Mutations in a nanobody designed against ribosomal protein bS16

The target was small ribosomal subunit protein bS16 from Bdellovibrio bacteriovorus: MAVVIRLARMGAKHEPKYRVTVADSRRYVTGKFLDILGTYIPSPKGNDKKIELDLAKVEEWIKKGAQPTDRVKHVIKLAQAK

The starting nanobody, numbered sequentially along its chain, was: QVQLQESGGGLVQPGGSLRLSCAASGFSDDNYTQYWVRQAPGEGREWVSVINWDGDITYYADSVKGRFTIARDNVKNTLYLLMDSLKSDDTAVYYCAAKPTSFRSYHGKTHWGQGTQVTVSS

This is the structural model for those sequences.
């Protein structure tokens, strides 16, 4: 089984918001996941935070062989630069 | 308050089987991802298996694939770990854990049980 850390779209059609999720890359599932590690809002409004990410849990999943997508790698970099 | 109680551990010979149970109470109106985690003496914790709330996505560590099965009974709020073909290096304290996974709650803490001892020895 291949485990990935990927962005899952949420929010309204014109309000892109993403969950950072842990999922199985080898099966089509109806958008279901094993865990949510955070949120990413590329264009935050009002008091929305651009990034909320549990970096410790991200690291734990990566140690277990989870593969972050390129988009998730970018979000991790942004979270670490704070 | 979420409370988790493991049971079913014990002493078993190599090649034997055990079924662990984790009774849960106090789950809020939320989805929880549930875990079996083990800790052998002098070692860190190892995530053994994970199951989502619906029970249709599962993860197994390579060390237990094909031997262990995770399952959830939604009516009883009980998590199971069926362990077959046990080896001496499966000896550990086994913990169940639960983490809320909704948009409002995913950053909440992971809840842990007290653990149940599994010993595989000839």
């Amino acid at each position: 089984m291949a485990v990935v850390i990927r962005l899952a779209r949420m929010g309204a059609k014109h309000e892109p918001k993403y969950r950072v999720t842990v999922a199985d890359s080898r099966r089509y599932v109806t958008g279901k996941f094993l865990d949510i590690l955070g949120t990413y809002i590329p264009s935050p409004k009002g008091n929305d935070k651009k990034i909320e990410l549990d970096l410790a849990k991200v690291e734990e999943w990566i140690k277990k062989g989870a593969q972050p997508t390129d988009r998730v790698k970018h979000v991790i970099k942004l979270a670490q630069a704070k | 308050q979420v409370q988790l109680q493991e049971s079913g551990g014990g002493l078993v010979q190599p090649g034997g089987s055990l079924r662990l149970s984790c009774a849960a109470s106090g789950f809020s109106d939320d989805n929880y991802t549930q875990y079996w985690v083990r800790q052998a003496p002098g070692e860190g914790r190892e995530w053994v298996s994970v199951i989502n709330w619906d029970g249709d996505i599962t993860y197994y560590a390579d060390s237990v694939k094909g031997r262990f099965t995770i399952a959830r009974d939604n009516v009883k709020n009980t998590l199971y770990l069926l362990m077959d073909s046990l080896k001496s290096d499966d000896t550990a304290v086994y913990y169940c854990a639960a983490k809320p996974t909704s948009f409002r709650s995913y950053h909440g803490k992971t809840h842990w049980g007290q653990g149940t001892q599994v010993t595989v020895s000839s």

All structures and binding outcomes described here were computed, and none was measured.

The first variant changed threonine 33 to proline in the binder's CDR1. Thr33 lay against target Leu34 and hydrogen-bonded to its backbone. The mutation made predicted binding weaker, so the starting design remained the template, the design on which mutations were made. No reliable complex emerged, but proline cannot donate that hydrogen bond and may also have distorted the loop.

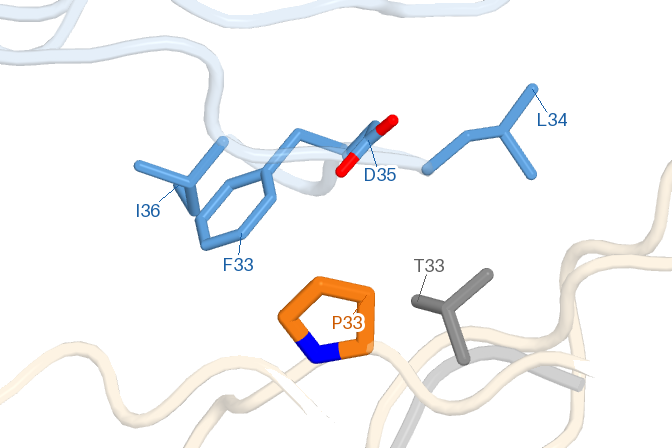
Threonine 33 (gray) to proline (orange), with target Phe33, Leu34, Asp35 and Ile36 in blue. Throughout, dashed lines are the polar contacts of just the one model drawn; a bond that most other predictions lack is treated as absent in the text.

In CDR3, lysine 99 to arginine replaced a residue that formed a salt bridge with target Asp35 and a hydrogen bond to the Ile36 backbone. The binder was predicted to hold the target less tightly, and the template stayed. Arginine keeps the charge in a larger, flatter group, but the binder's placement was too uncertain to show whether shape was the problem.

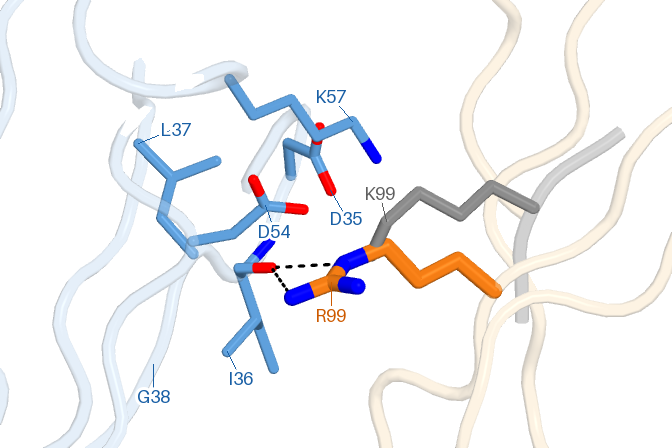
Lysine 99 to arginine, near target Asp35, Ile36 and Lys57.

Lysine 99 to arginine was then combined with phenylalanine 103 to isoleucine and histidine 107 to arginine. In the template, Lys99 paired with target Asp35, Phe103 touched target Met10 and Thr39, and His107 had no consistent partner. This variant was modelled as about an equally effective binder and was not adopted. Its geometry was also unresolved, though the added pair may have offset the cost of Arg99.

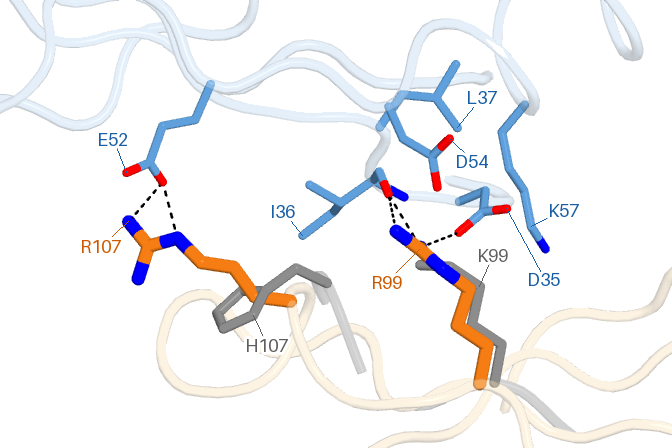
Lysine 99 to arginine and histidine 107 to arginine, with target Asp35, Glu52 and Lys57.

Another variant joined lysine 99 to arginine with threonine 33 to leucine and tyrosine 106 to phenylalanine. Thr33 and Lys99 held the target strand from Leu34 to Ile36, while Tyr106 covered target Ile36 through Thr39 and hydrogen-bonded to Glu52. Once these mutations were introduced, the computed interaction strengthened, and this became the template.

Leu33 rested on target Leu34 and Asp35. Arg99 kept the salt bridge, despite lying near the like charge of target Lys57, and Phe106 covered target Ile36 through Gly38 and made a backbone hydrogen bond with Lys57. Binder Asn52 reached target Leu34 and binder Asp56 paired with target Arg27, while the binder's Tyr35 and Trp47 lost contacts. More hydrophobic side chains may have suited this strand, but neither could be credited separately.

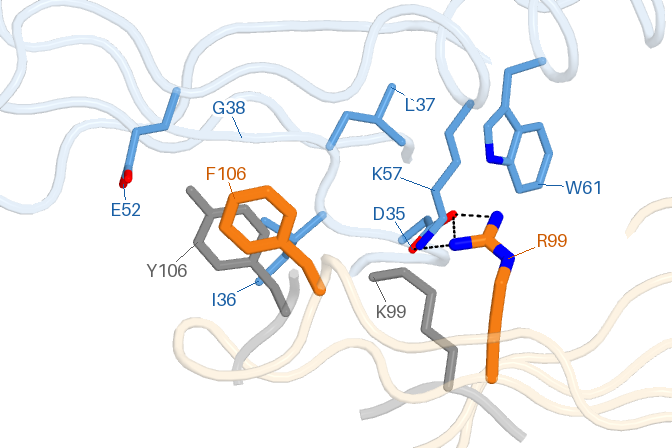
Tyrosine 106 to phenylalanine and lysine 99 to arginine, with target Asp35 through Gly38, Glu52 and Lys57.

Phenylalanine 103 to isoleucine and histidine 107 to arginine were retried on this template, where Phe103 still touched target Met10 and Thr39 and His107 lacked a stable contact. The pair was kept, as it was predicted to bind better. Ile103 settled against target Arg19 and Thr39, and Arg107 formed a salt bridge with target Glu52. Giving that carboxylate a partner again plausibly helped, although the smaller residue at 103 may have contributed too.

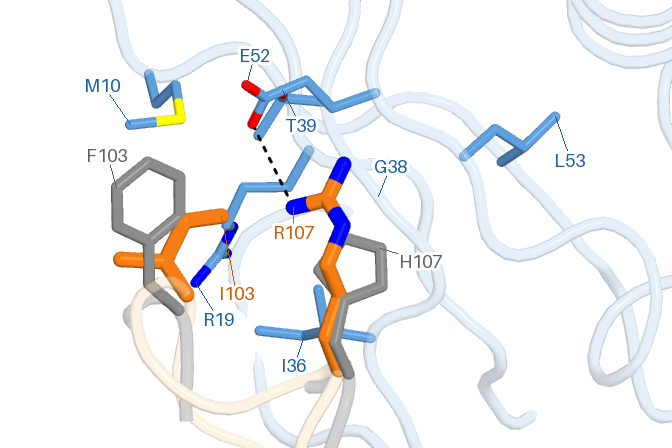
Phenylalanine 103 to isoleucine and histidine 107 to arginine, with target Met10, Arg19, Thr39 and Glu52.

Serine 102 to methionine lengthened a CDR3 residue that only grazed target Ile36. It made modelled binding weaker and was discarded. Methionine hardly reached Ile36 either, although binder Ile103 now did. The contacts did not explain the loss, but a flexible hydrophobic chain may offer little unless it is buried.

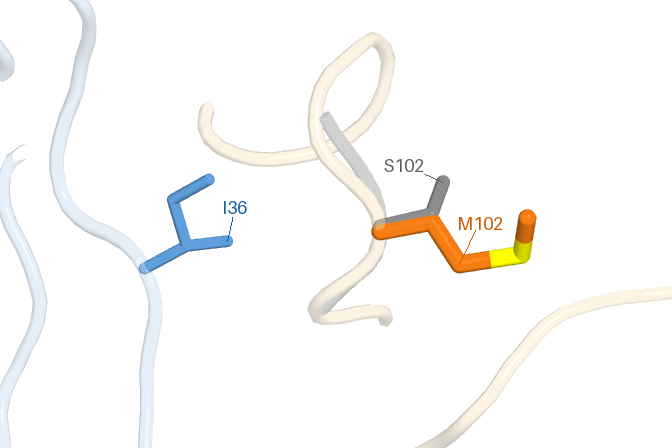
Serine 102 to methionine, beside target Ile36.

Isoleucine 57 to leucine, in CDR2, came with isoleucine 103 to tryptophan. Ile57 sat against target Arg27, Lys32, Phe33 and Leu34, and Ile103 against target Arg19 and Thr39. The prediction left the binder attached far less tightly, and the template stood. Of those partners, Leu57 retained only Leu34 and Trp103 only Arg19. Binder Asp56 lost its salt bridge to target Arg27, and binder Tyr59 its hydrogen bond to the target's Lys64 backbone. Either site may have needed isoleucine's compact, beta-branched shape.

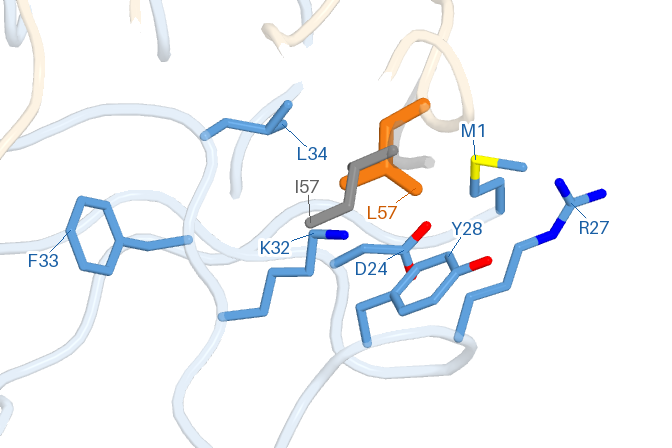
Isoleucine 57 to leucine, with target Arg27, Lys32, Phe33 and Leu34.

Arginine 99 to tyrosine replaced the binder residue that paired with target Asp35 and leaned on Lys57. This variant was computed to be a much weaker binder than the template and was set aside. It could not be placed reliably. Losing the salt bridge probably outweighed any relief from repulsion by Lys57.

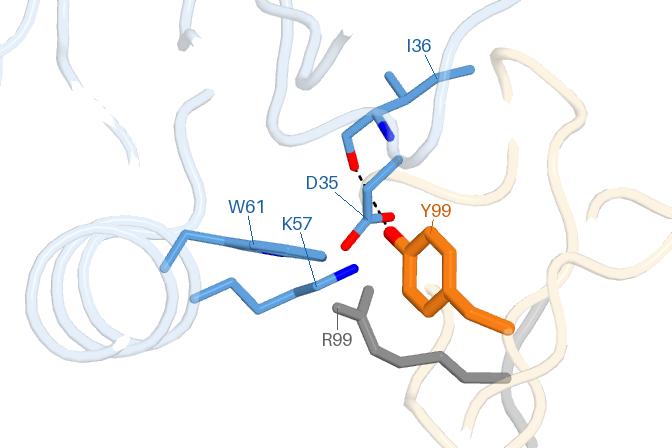
Arginine 99 to tyrosine, with target Asp35, Ile36, Lys57 and Trp61.

Isoleucine 57 to phenylalanine was paired with phenylalanine 106 to tyrosine. Ile57 occupied the target patch around Arg27 and Phe33, and Phe106 touched target Ile36 through Gly38 and Glu52. With both introduced, the predicted interaction persisted about unaltered, and neither was retained. Phe57 kept target Leu34 but otherwise turned to Met1, Val3 and Asp24, while Tyr106 gave up target Leu37 and Glu52. Binder Leu33 shifted from the target strand to Trp61. The new packing may have roughly repaid what was lost.

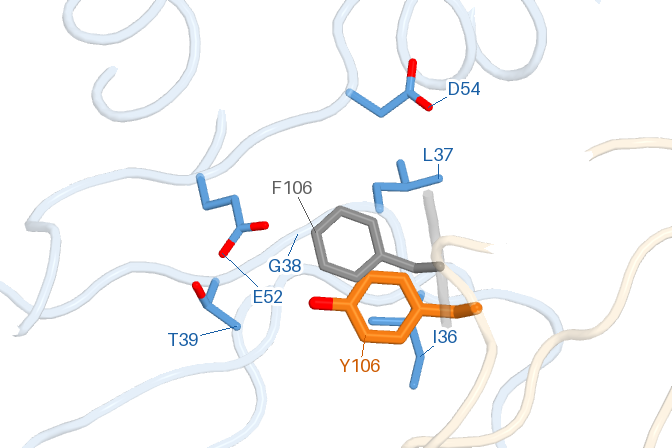
Phenylalanine 106 to tyrosine, with target Ile36 through Thr39, Glu52 and Asp54.

Asparagine 31 to aspartate, at a CDR1 position with no regular target contact, was combined with isoleucine 103 to tryptophan, beside target Arg19 and Thr39. This variant was dropped for worse predicted binding. Asp31 found no partner, and Trp103 touched only target Met10. A poor fit of the bulky indole seemed the likelier cause, though the added charge could not be excluded.

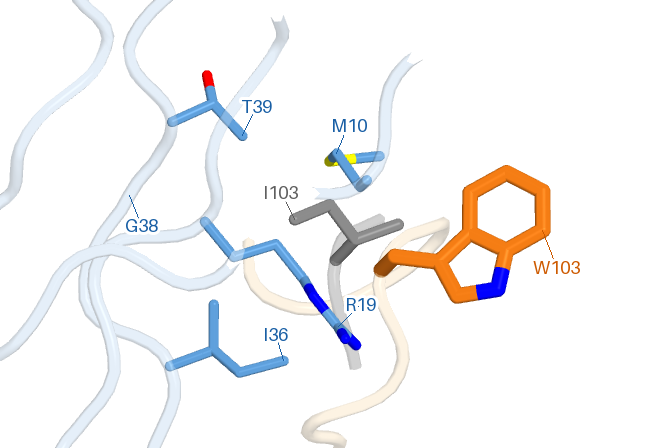
Isoleucine 103 to tryptophan, with target Met10, Arg19 and Thr39.

Tyrosine 59 to histidine altered a CDR2 ring that contacted target Met1, Val3, Trp61 and Lys64 and hydrogen-bonded to the Lys64 backbone. It made essentially no difference to computed binding, and the template kept tyrosine. His59 preserved the hydrogen bond and the Val3 contact, while binder Leu33 picked up target Trp61. Together these may have made up for the smaller ring.

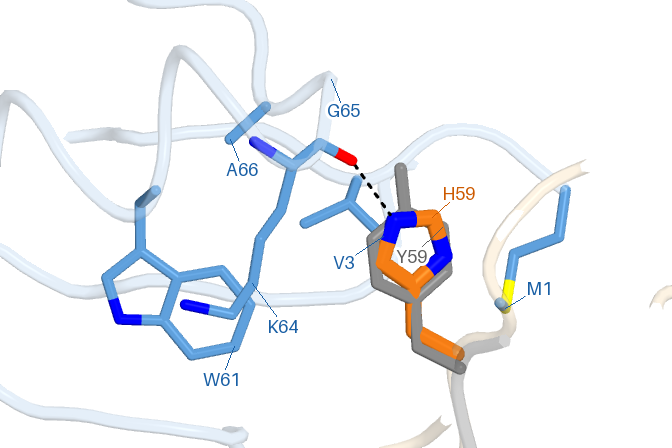
Tyrosine 59 to histidine, with target Met1, Val3, Trp61 and Lys64.

Isoleucine 57 to asparagine put a polar side chain where the binder met target Arg27, Lys32, Phe33 and Leu34. The binder was expected to hold less tightly, so Ile57 stayed. Asn57 reached only Leu34, binder Leu33 lost that same partner, and binder Asp56 lost its salt bridge to target Arg27. An amide was probably a poor match for a patch of hydrophobic residues and long aliphatic stems.

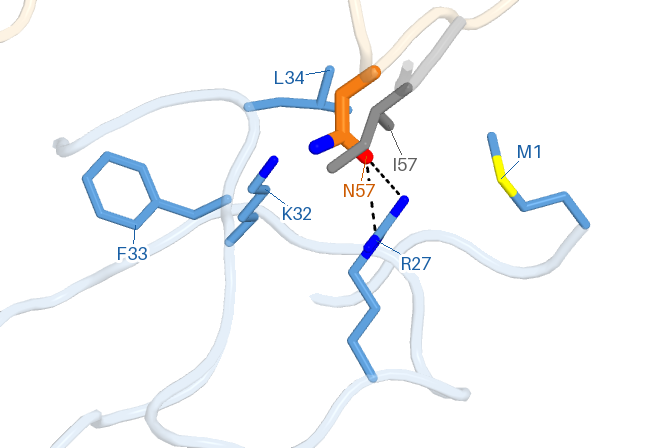
Isoleucine 57 to asparagine, with target Arg27, Lys32, Phe33 and Leu34.

Glutamine 34 to methionine changed a CDR1 residue with no lasting target contact. The variant was a stronger binder in the prediction and became the template. Met34 did not engage the target either, but binder Asn52 gained a hydrogen bond to the backbone of target Phe33, and binder Phe106 reached target Leu53. The effect was presumably indirect, perhaps through better packing within the nanobody beneath its loops.

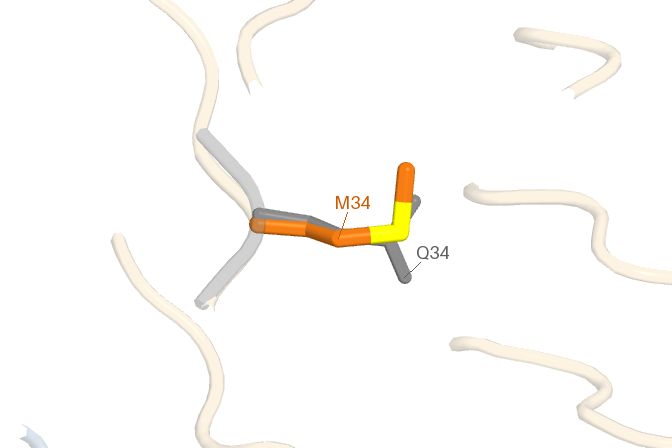
Glutamine 34 to methionine, with no target residue near enough to show.

Glycine 108 to alanine and threonine 110 to proline were made together in CDR3. Gly108 had a backbone hydrogen bond with target Lys57, whereas Thr110 had no persistent partner. Once they were in place, the modelled interaction strengthened, and both were carried forward. Ala108 kept the hydrogen bond, Pro110 stayed off the target, and binder Leu33 lost touch with target Asp35. No new contact accounted for the gain. Both substitutions restrict the backbone, so either may have steadied the loop.

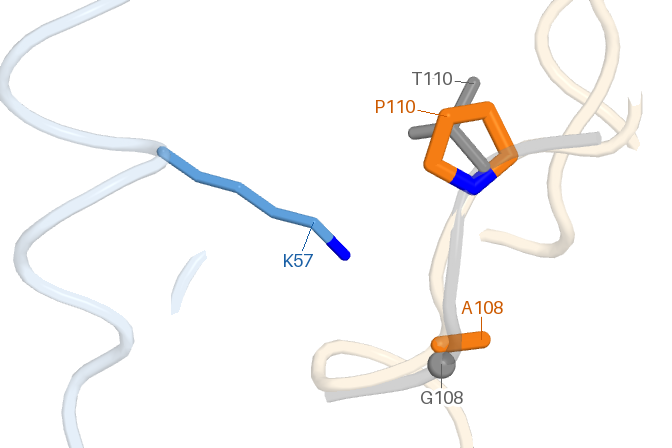
Glycine 108 to alanine and threonine 110 to proline, with target Lys57.

Phenylalanine 106 to asparagine removed a binder ring that by now spanned target Ile36 through Gly38 and Glu52 through Asp54. The variant was predicted to bind worse and was rejected. Asn106 kept the backbone hydrogen bond with target Lys57 but none of the packing, and binder Ala108 lost its own bond to that lysine. The ring apparently anchored this part of CDR3 across neighbouring target strands.

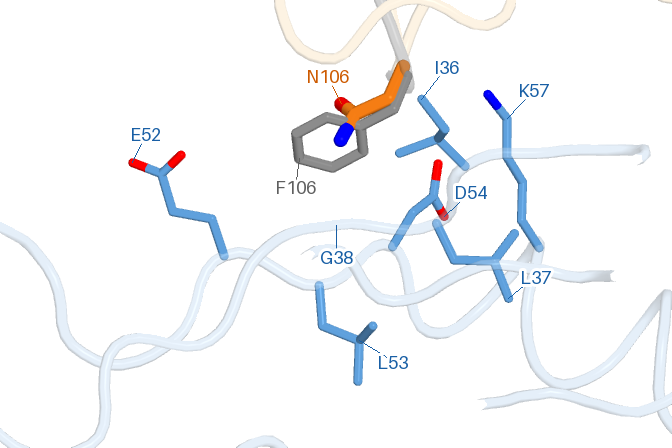
Phenylalanine 106 to asparagine, with target Ile36 through Gly38, Glu52 through Asp54, and Lys57.

A CDR2 variant combined aspartate 56 to arginine, isoleucine 57 to phenylalanine and tyrosine 59 to aspartate. Asp56 had a salt bridge with target Lys32 and a backbone hydrogen bond with Arg27, Ile57 covered the adjoining patch, and Tyr59 met target Val3, Trp61 and Lys64. These mutations made predicted binding far weaker and were not kept. The binder docked differently, with Arg56 paired to target Asp54, Phe57 on target Ile36 through Gly38 and Glu52, and Asp59 against target Arg19. Reversing one charge and putting another on a largely nonpolar surface probably undid the original arrangement.

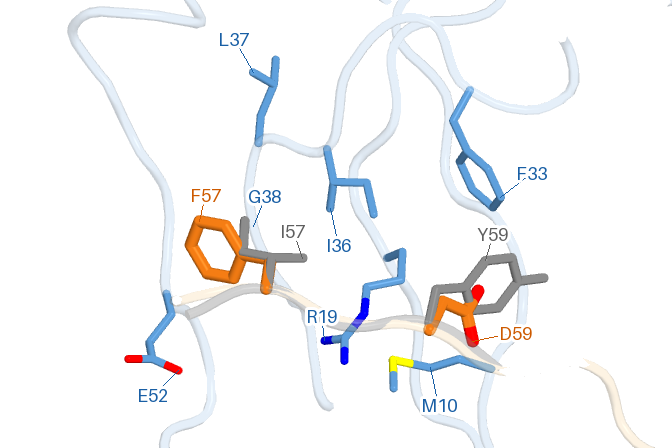
Isoleucine 57 to phenylalanine and tyrosine 59 to aspartate, with the old binder superimposed on the new pose near target Arg19, Ile36 through Gly38, and Glu52.

In CDR3, isoleucine 103 to phenylalanine accompanied phenylalanine 106 to tyrosine and arginine 107 to glutamine. Ile103 contacted target Met10, Arg19, Ile36 and Thr39, Phe106 bridged the strands, and Arg107 paired with target Glu52. The computed complex was much less tightly bound, and the template was unchanged. Phe103 kept only target Thr39, Tyr106 lost target Glu52 through Asp54, and Gln107 merely brushed target Lys57. Lost packing and the missing salt bridge could both have contributed.

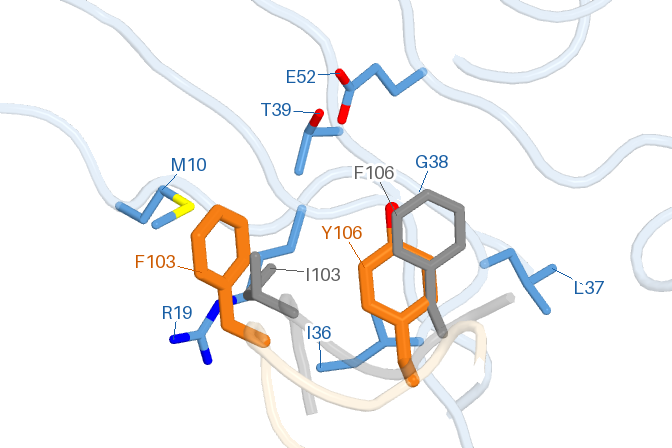
Phenylalanine 106 to tyrosine and isoleucine 103 to phenylalanine, with target Met10, Arg19, Ile36 through Thr39, and Glu52.

Leucine 33 to valine was tried with isoleucine 103 to tryptophan. Leu33 rested on target Leu34, and Ile103 among target Met10, Arg19, Ile36 and Thr39. The variant was modelled as a far weaker binder and was discarded. Val33 kept its partner and Trp103 lost only Ile36, but binder Arg99 and Phe106 let go of target Lys57, and binder Thr101 left target Asp35. Either change in size may have displaced CDR3.

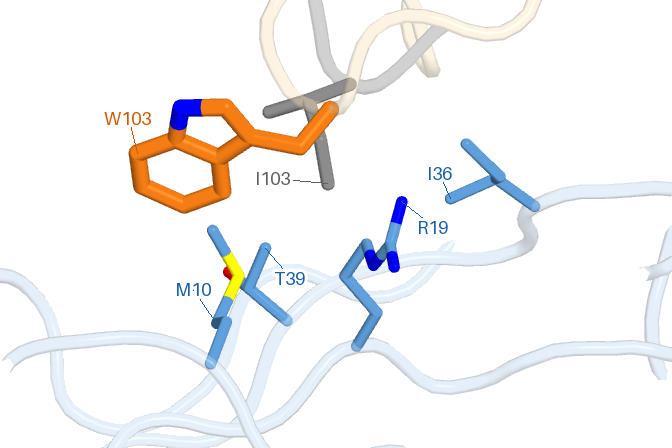
Isoleucine 103 to tryptophan, among target Met10, Arg19, Ile36 and Thr39.

Tyrosine 59 to arginine and arginine 107 to glycine replaced the binder's ring on target Val3, Trp61 and Lys64 and its partner for target Glu52. With these introduced, the predicted interaction weakened greatly, and the template stayed. There was no trustworthy structure to inspect, but glycine cannot form the salt bridge and may have loosened the loop, while arginine may have been a poor substitute for the ring.

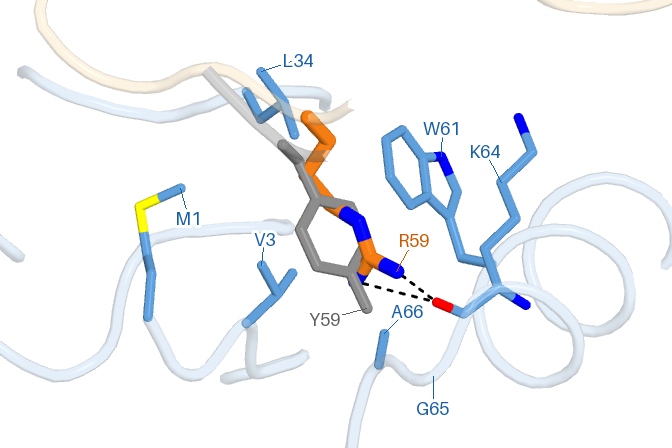
Tyrosine 59 to arginine, with target Val3, Trp61 and Lys64.

The best design carried Leu33, Met34, Arg99, Ile103, Phe106, Arg107, Ala108 and Pro110. It had a confidently modelled interface and was predicted to bind far better than the starting nanobody.

Its sequence was: QVQLQESGGGLVQPGGSLRLSCAASGFSDDNYLMYWVRQAPGEGREWVSVINWDGDITYYADSVKGRFTIARDNVKNTLYLLMDSLKSDDTAVYYCAARPTSIRSFRAKPHWGQGTQVTVSS

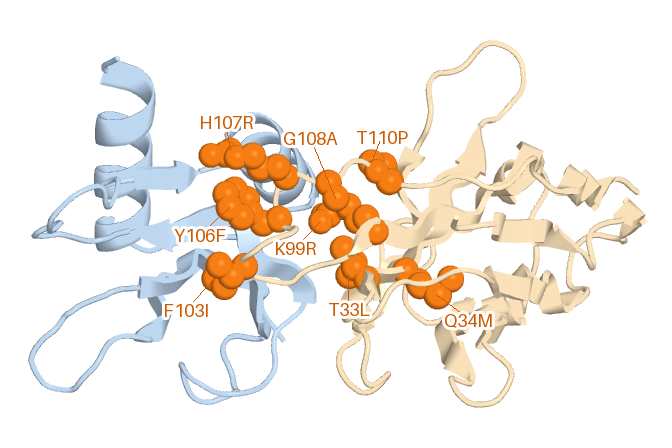
The whole final complex, with the target pale blue, the binder pale orange and the mutated side chains as orange spheres.

The predictions favored a binder that covered the target strand from Leu34 to Thr39 with hydrophobic side chains and paired the charges around it. In CDR3 that meant a compact isoleucine at 103, an aromatic ring at 106, and positive residues at 99 and 107 facing target Asp35 and Glu52. Leucine served at binder position 33, though it and Arg99 were favored only as part of a combination. In CDR2, the favored design kept Asp54 and Asp56 beside target Lys32, a hydrophobic residue at 57, and a ring at 59 able to hydrogen-bond to the target's Lys64 backbone. The binder's Met34 and its Ala108 and Pro110 pair seemed to support the interface indirectly.

The predictions disfavored proline at binder position 33, methionine at 102, asparagine at 57 or 106, and tyrosine in place of the charge at 99. Every variant with tryptophan at 103, a charged residue at 59 or the loss of Arg107 also fared worse, although those mutations were only tried alongside others.